# Mutating a minibinder against an antitoxin toxin-binding domain

The target was the Xre/MbcA/ParS-like toxin-binding domain-containing antitoxin protein from a Gammaproteobacteria bacterium.

Target sequence: MTIEKLDERTALAGMTISLLDHWGVGDREKITLLGLPVETEPNSLQDFHHGKVLPGGEEVMNRVEHILGISQALSLANPLNERAAVMWLHRRNHRLNGRTPLATMIDDGLDGIIRVRIQLDCSYGWHLDEQRARTQDSVRHSEVSQNSEV

Starting binder: MSLLTEMLKKFKRFIKRRPGKHKKEAKEVVNLLEELIKENEKEFESSDDFPIAYKNEKIIDEIKKLLPKLNLSDPLLGFFINLLSQIQKAKR

Modelled complex:
Amino acid sequence: MTIEKLDERTALAGMTISLLDHWGVGDREKITLLGLPVETEPNSLQDFHHGKVLPGGEEVMNRVEHILGISQALSLANPLNERAAVMWLHRRNHRLNGRTPLATMIDDGLDGIIRVRIQLDCSYGWHLDEQRARTQDSVRHSEVSQNSEV
Amino acid sequence: MSLLTEMLKKFKRFIKRRPGKHKKEAKEVVNLLEELIKENEKEFESSDDFPIAYKNEKIIDEIKKLLPKLNLSDPLLGFFINLLSQIQKAKR
Repeated sequence: MTIEKLDERTALAGMTISLLDHWGVGDREKITLLGLPVETEPNSLQDFHHGKVLPGGEEVMNRVEHILGISQALSLANPLNERAAVMWLHRRNHRLNGRTPLATMIDDGLDGIIRVRIQLDCSYGWHLDEQRARTQDSVRHSEVSQNSEV
Repeated sequence: MSLLTEMLKKFKRFIKRRPGKHKKEAKEVVNLLEELIKENEKEFESSDDFPIAYKNEKIIDEIKKLLPKLNLSDPLLGFFINLLSQIQKAKR
């Protein structure tokens, strides 16, 4: 591994930790989400801000790449409202069996992360419609007519 | 406190610490990033979620021209070009 490749993995590690902090992911959940060894000390995550290489092999880096892809897709869907993008990650999603996108990513490993990314690629138009509908529904008391469960 | 500003700061630090190849281009990118970060920090203090004003457009274009010369891996290069493009599109 060249010195330049090592530096790039270090840069990706720091950016990923900062992104997950921004999403409100706790340190133990970051360990699970990234696929780090379960014995990883939560306080060691701060070392990645300071140039430590993210441990683990290809699967950890695959998770990192998909997480960064989710960040990019969220930015494309909400270029002016970063808070709405984060809120989407914390809101239950019926296409994810009623779990939040973050819970899906944490609990289901790489498959869960990919599943969430696919929802973003397919849901750009849906996201815009949902944003408008939520504004209207908050003004006018809900008119949910049936027992739709997800 | 913007995620974009935090990402720019980490990118600047990474470019600044790189081994000696492409020193001229790297120094130029660091200087441009410092200027861009300064403008983004004004947004933090205003508590606005507005994207950076259009005056950063030239800075971003110049950074985009220089980044490929730094011999970054495709994933890292792509991520930063996309990050800069999101800042630029939010101006519209």

All structures and binding changes described here were predicted by a computational model, not measured.

## 1. K21N

In our computational screen, K21N was predicted to weaken binding. This binder loop lysine only grazed target E4, yet with asparagine the complex could not be placed reliably. A lost charge attraction may have contributed, though so marginal a contact explained little. The starting binder remained the parent sequence.

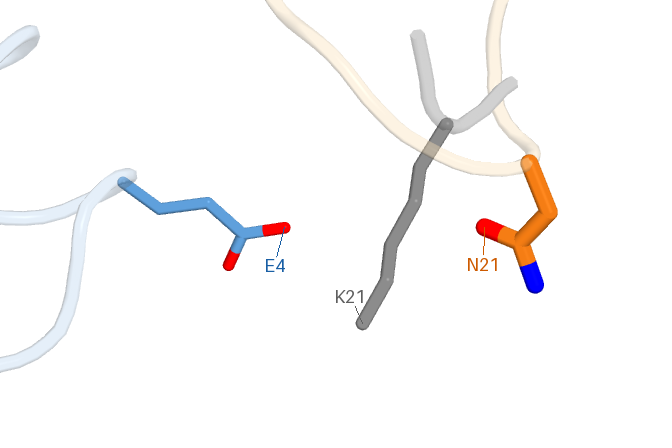
K21N near target E4, with the old side chain in gray, the new one in orange and target residues in blue. Throughout, dashed lines are the polar contacts of just the one model drawn; only those that persist from model to model count as bonds in the text.

## 2. P75R

Given P75R, the binder was expected to bind better. The proline, in binder helix 4, had scarcely reached target E65. Arginine formed salt bridges with target E8, E58 and E65 and lay against M61, while binder R18 switched its salt bridge from target E8 to D7. A long, positive side chain probably suited this acidic patch. The variant became the parent sequence.

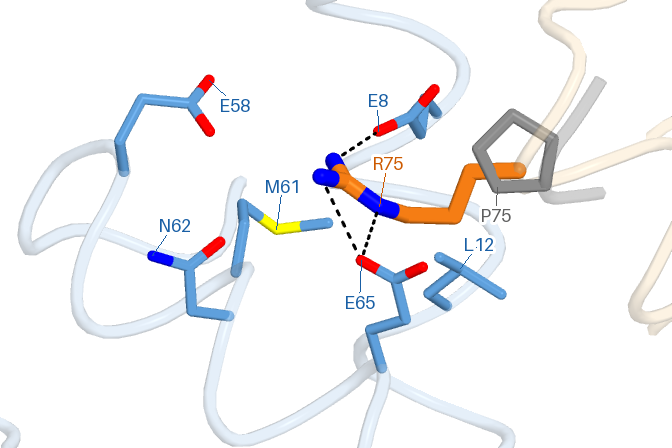
P75R with target E8, L12, E58, M61, N62 and E65.

## 3. L76F+Q86V

With L76F+Q86V, modelled binding held steady. Both mutations lay in helix 4. Phenylalanine kept the leucine's contacts with target A11 and L12 and added E8, while valine extended the glutamine's contact with target S75 to Q72 and the target's own L76. However, binder R75 lost its salt bridge to target E8, and binder R18 approached the like-charged target K5. Gains and losses may have cancelled, and neither mutation was kept.

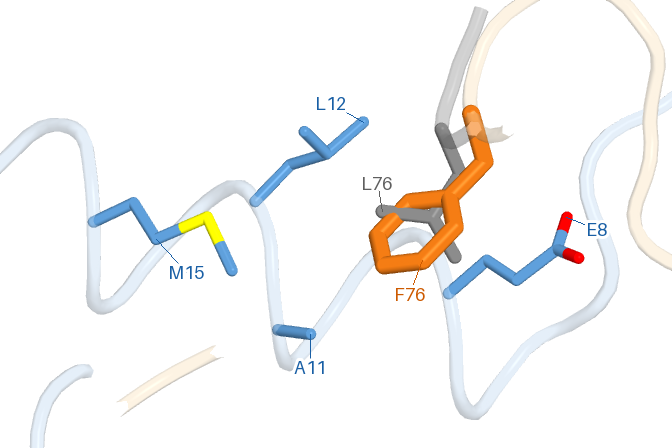
L76F with target E8, A11, L12 and M15.

## 4. L76F

On its own, L76F was predicted to leave binding about unchanged. The ring again spanned target E8, A11 and L12, and binder R75 again lost its bridge to E8. The extra bulk seemed to trade an ionic contact for packing. The similar result without Q86V also suggested that the valine had added little in that setting. The parent sequence stood.

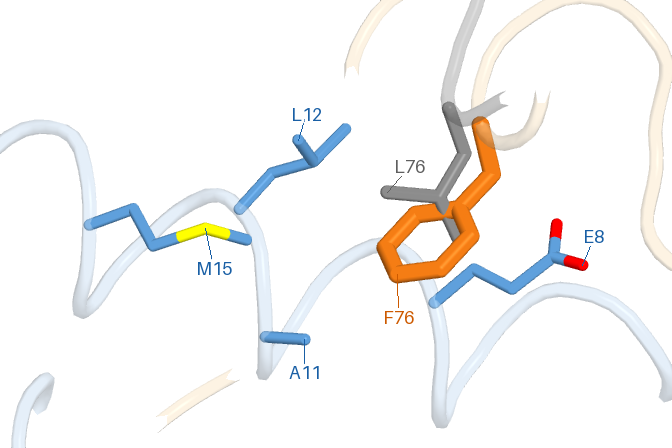
L76F, made alone, beside target E8, A11, L12 and M15.

## 5. Q86Y

A binder carrying Q86Y was expected to bind worse. Tyrosine rested on target S75 just as glutamine had, finding no new partner for its large ring. Elsewhere, binder K10 lost its hydrogen bond to target S18, although binder R17 gained a salt bridge to target D7. These changes offered no clear cause, and the mutation was dropped.

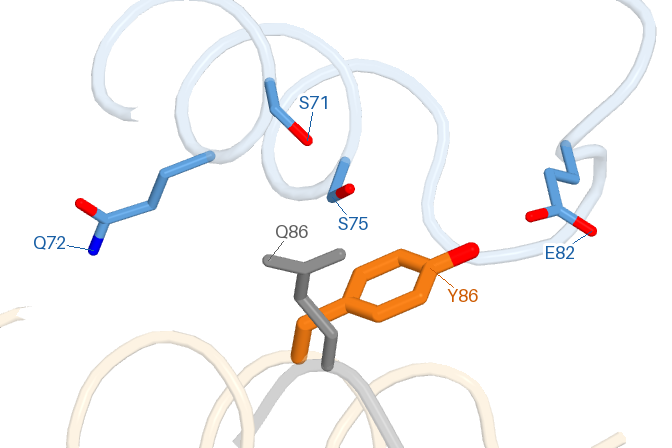
Q86Y with target S71, Q72, S75 and E82.

## 6. F79M+N82H

For F79M+N82H, binding fell sharply, per the model. In helix 4, binder F79 had filled a hydrophobic patch of target L12, M15 and L68, and binder N82 had hydrogen-bonded to target Q72. The variant had no dependable docked position. Either losing the rigid ring or enlarging the polar side chain could have been responsible, and both mutations were discarded.

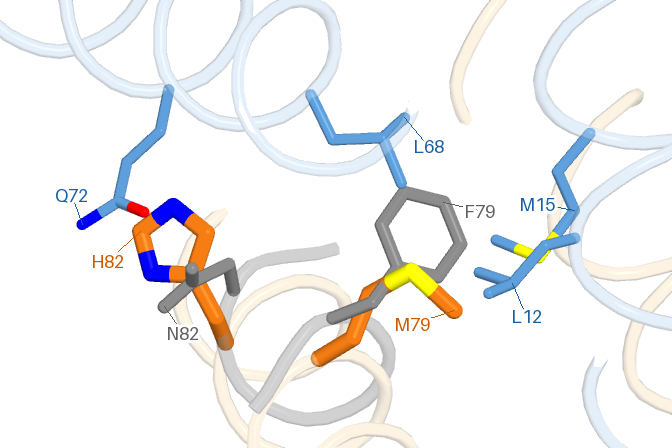
F79M+N82H with target L12, M15, L68 and Q72.

## 7. L76Y+K89Y

The screen predicted that L76Y+K89Y would greatly weaken binding. Binder L76 had sat against target A11 and L12, and binder K89, further along helix 4, against target L76. With both tyrosines, the arrangement of the complex became uncertain. Since phenylalanine had been tolerated at position 76, ring size alone was an unlikely cause, leaving the added hydroxyl or the change at 89 as suspects. Neither was retained.

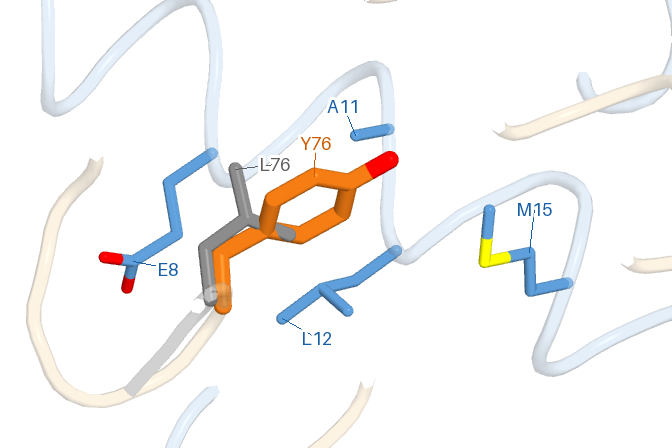
L76Y, laid onto the earlier design's pose, with target E8, A11, L12 and M15.

## 8. K10I

With K10I, the binder was likely to bind better, according to the model. The helix 1 lysine had contacted target G14 and M15 and hydrogen-bonded to S18 and H49. Isoleucine instead settled against target A11 and M15, and the binder shifted, bringing its E6 onto target G14 and M15 and into a hydrogen bond with H49. A branched hydrocarbon probably suited this nonpolar spot, with E6 taking over part of the polar role. This became the parent sequence.

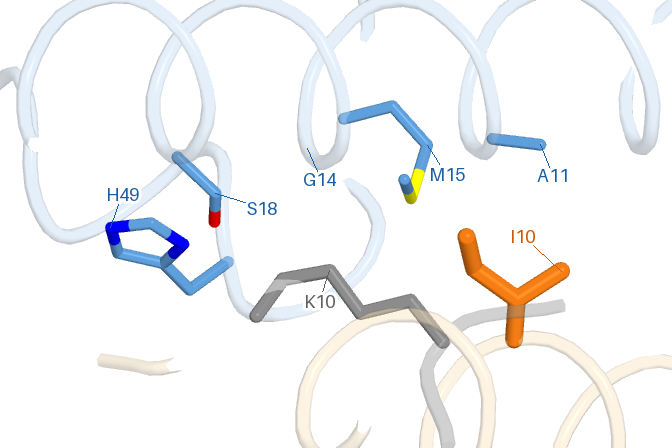
K10I with target A11, G14, M15, S18 and H49.

## 9. K9R+Q86V

On trying K9R+Q86V, we saw modelled binding rise. In helix 1, the lysine had only brushed target H49 and H50, whereas arginine lay against H49. Valine at 86 traded target S75 for H22 and E82. Binder N82 also gained a hydrogen bond to target S71, and binder K89 reached target P79 and E82. Both helices appeared better seated, though the credit could not be divided. Both mutations joined the parent sequence.

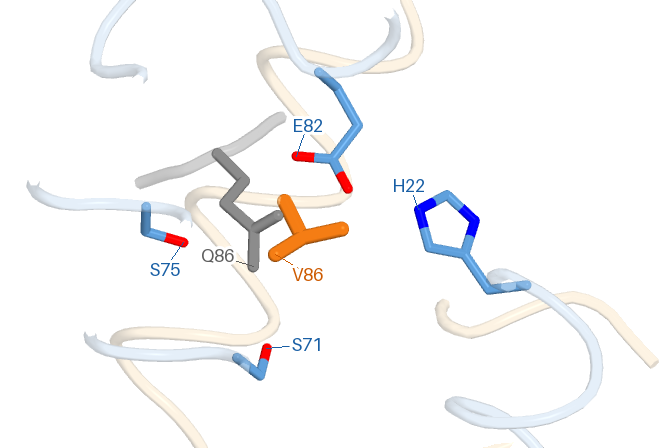
Q86V, with the old binder laid onto the new pose, beside target H22, S71, S75 and E82.

## 10. L76A+N82S

In the screen, L76A+N82S was predicted to weaken binding severely. Binder L76 had leaned on target E8, while binder N82 had hydrogen-bonded to target S71 and S75 and rested on Q72. No reliable complex emerged with the shorter side chains, which may have been unable to reach those partners. The pair was set aside.

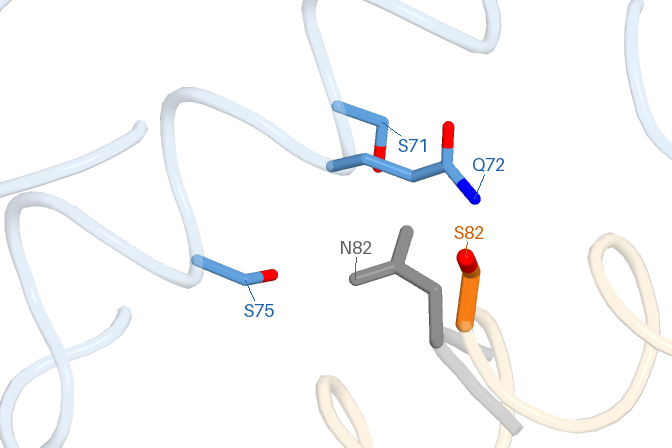
N82S, laid onto the earlier design's pose, with target S71, Q72 and S75.

## 11. F14L+L76A

Given F14L+L76A, the binder was expected to bind far worse. F14, in binder helix 1, had covered target D7 and A11, next to where binder L76 met target E8. Shrinking both plausibly stripped packing from the same stretch of target helix, and the model could not settle on a binding position. L76A was shared with the previous variant but was never tested alone. The parent sequence was kept.

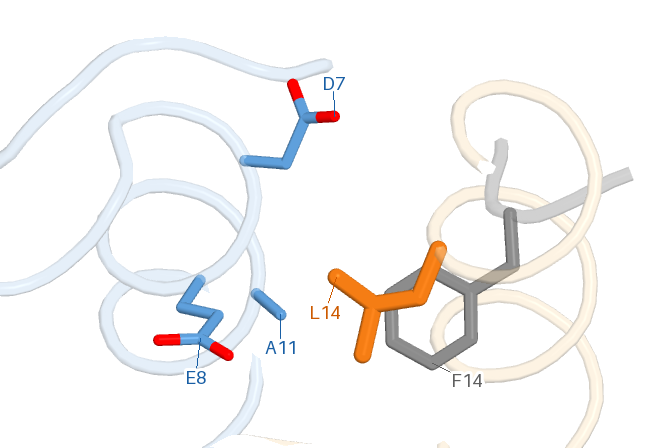
F14L with target D7, E8 and A11.

## 12. A90V

With A90V, binding stayed about level, per the model. Alanine and valine both touched target E82 from the end of binder helix 4, and no other contacts changed. Extra hydrocarbon beside a charged residue apparently offered little, so alanine stayed.

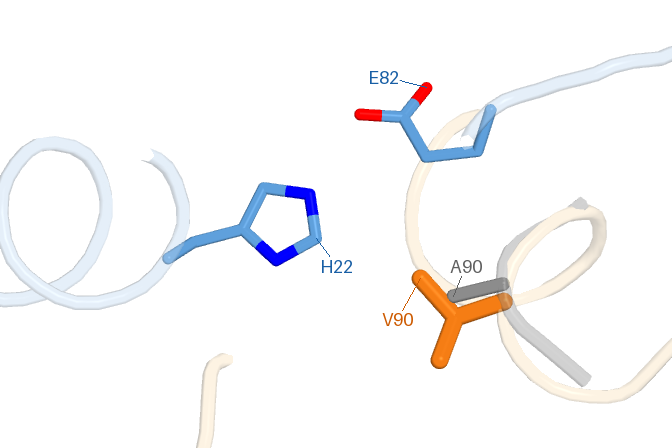
A90V with target H22 and E82.

## 13. E6N+F14Y

E6N+F14Y was predicted to weaken binding greatly. Binder E6 had lain along target G14 and hydrogen-bonded to S18 and H49, which the shorter, neutral asparagine hardly reached. Tyrosine kept the phenylalanine's contacts with target D7 and A11 and added E8. The binder shifted, and its R13 and R17 lost their packing against target G51 and L6, respectively. The missing hydrogen bonds were a plausible cause, though the tyrosine could not be excluded. Neither mutation was kept.

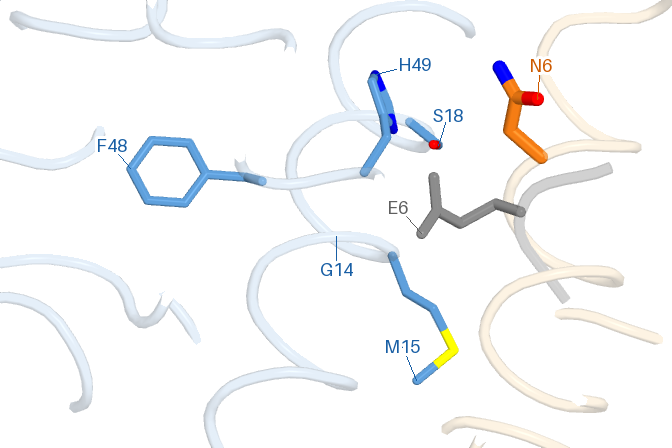
E6N with target G14, M15, S18, F48 and H49.

## 14. P19K+F80L

A binder with P19K+F80L was expected to bind better. Loop position 19 had no consistent contact with the target as either proline or lysine, and in helix 4 leucine met target M15 as phenylalanine had. Binder F79 no longer touched target M15, and binder E6 lost its packing against target H49, so the contacts did not explain the gain. An easier fit at M15 or extra positive charge near an acidic target was possible. The variant became the parent sequence.

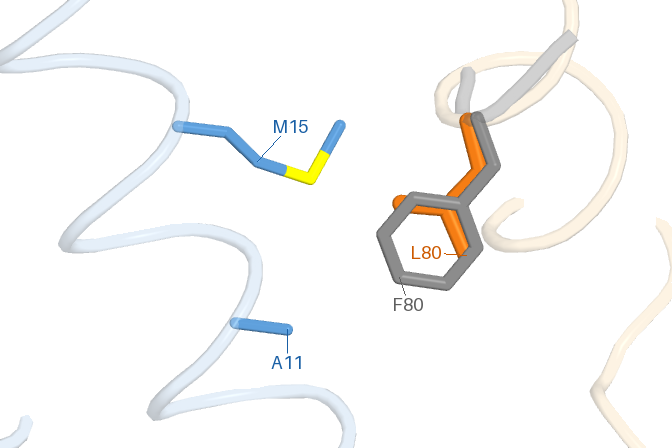
F80L with target A11 and M15.

## 15. L76F

When L76F was tried in this background, modelled binding held steady. Leucine had contacted only target E8, whereas phenylalanine also reached A11, L12 and M15. Once more binder R75 lost its salt bridge to target E8, which may have offset the broader packing. Leucine was retained.

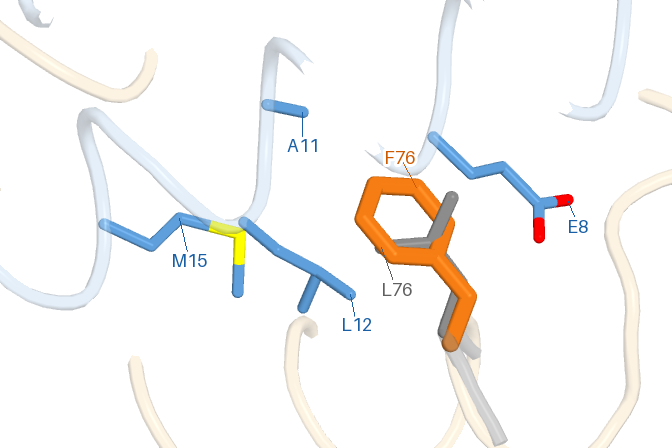
L76F in the updated parent sequence, with target E8, A11, L12 and M15.

## 16. R18F+N82D

Our screen predicted much weaker binding for R18F+N82D. Phenylalanine in the binder loop could not replace the arginine's salt bridge to target D7 and found no lasting partner. Aspartate at 82 kept the hydrogen bond to target S71 but lost S75 and Q72. Binder R17 also let go of target L6 and T10. Both mutations removed polar contacts and made the binder more negative, so either could have mattered. Both were rejected.

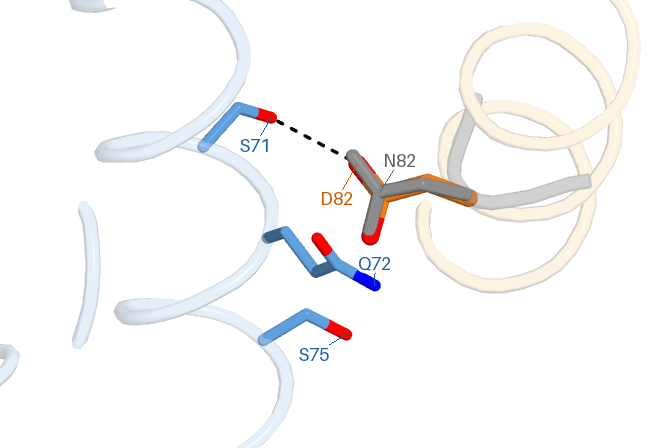
N82D with target S71, Q72 and S75.

## 17. I10V+R13E

Given I10V+R13E, the binder was expected to bind far worse. Valine preserved the isoleucine's contacts with target A11 and M15. One helical turn away, binder R13 had hydrogen-bonded to the backbone of target H49 and lain against G51, and glutamate did neither. Binder E6 also lost its bond to target S18. The charge reversal looked the likelier cause, since glutamate cannot donate a hydrogen bond to a backbone carbonyl, but it was not isolated. The parent sequence stood.

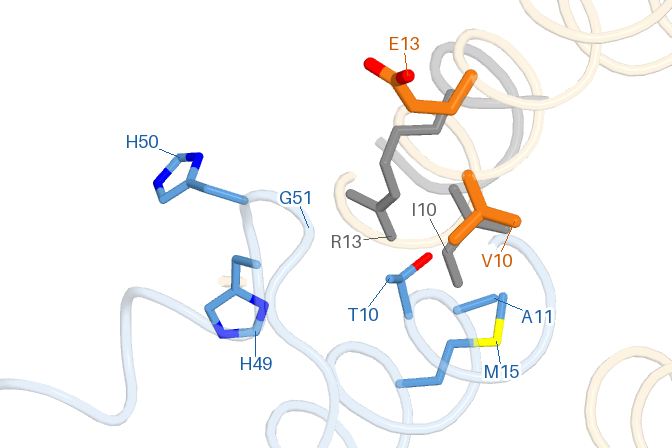
I10V+R13E with target T10, A11, M15, H49, H50 and G51.

## 18. A90V

With A90V retried, binding held steady, per the model. Alanine had only skimmed target H22 and E82, and valine made fuller contact with E82. That contact at the edge of the interface again seemed to count for little, and the mutation was not kept.

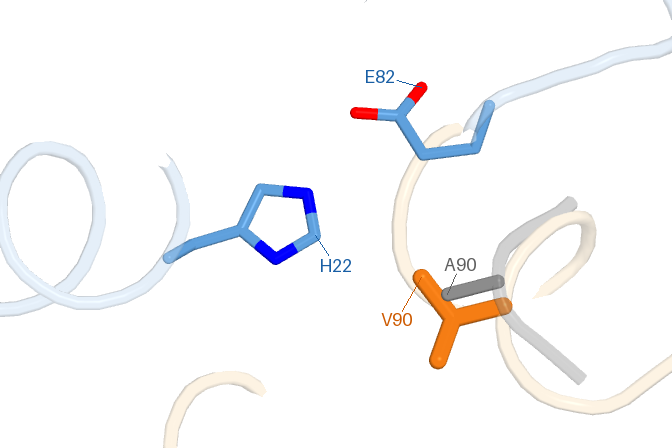
A90V in the updated parent sequence, with target H22 and E82.

## The final design and what the target favored

The best design was variant 14, carrying K9R+K10I+P19K+P75R+F80L+Q86V. It was predicted to bind far better than the starting binder, with a confidently modelled interface.

Final binder: MSLLTEMLRIFKRFIKRRKGKHKKEAKEVVNLLEELIKENEKEFESSDDFPIAYKNEKIIDEIKKLLPKLNLSDRLLGFLINLLSVIQKAKR

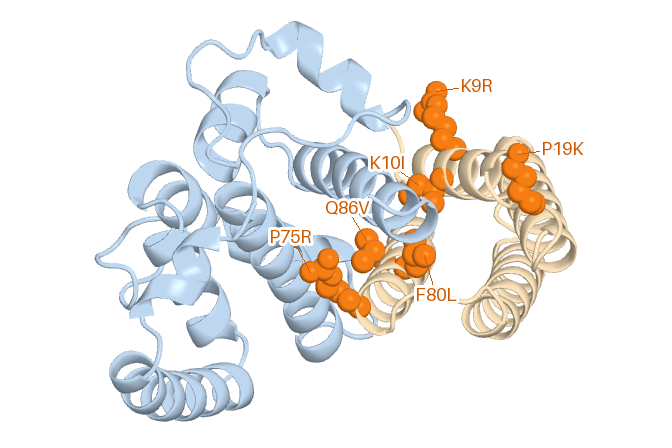
The final complex, with the target in pale blue, the binder in pale orange and the side chains that differ from the start as orange spheres.

The predictions favored a hydrophobic center built from binder helices 1 and 4. Binder I10, F14, F79, L80 and L83 covered the surface around target A11, L12, M15 and L68. Around it they favored positive side chains facing acidic ones: binder R75 at target E8 and E65, binder R17 and R18 at target D7, and binder K89 at target E82. Of the retained mutations, only P75R and K10I were shown to improve predicted binding individually.

The polar edges appeared to need hydrogen-bonding side chains of the right reach. These were binder E6 for target S18 and H49, binder R13 for the target H49 backbone, and binder N82 for target S71 and S75. Binder R9 and V86, adopted together, ended up against target H50 and against target H22 and E82, respectively.

The predictions argued against tyrosine at binder position 86 and asparagine at 21, and gave no reward for phenylalanine at 76 or valine at 90. They also disfavored every variant that shrank binder L76 or replaced E6, R13, F14, R18, F79, N82 or K89, although those changes always came in pairs and their individual costs remained uncertain.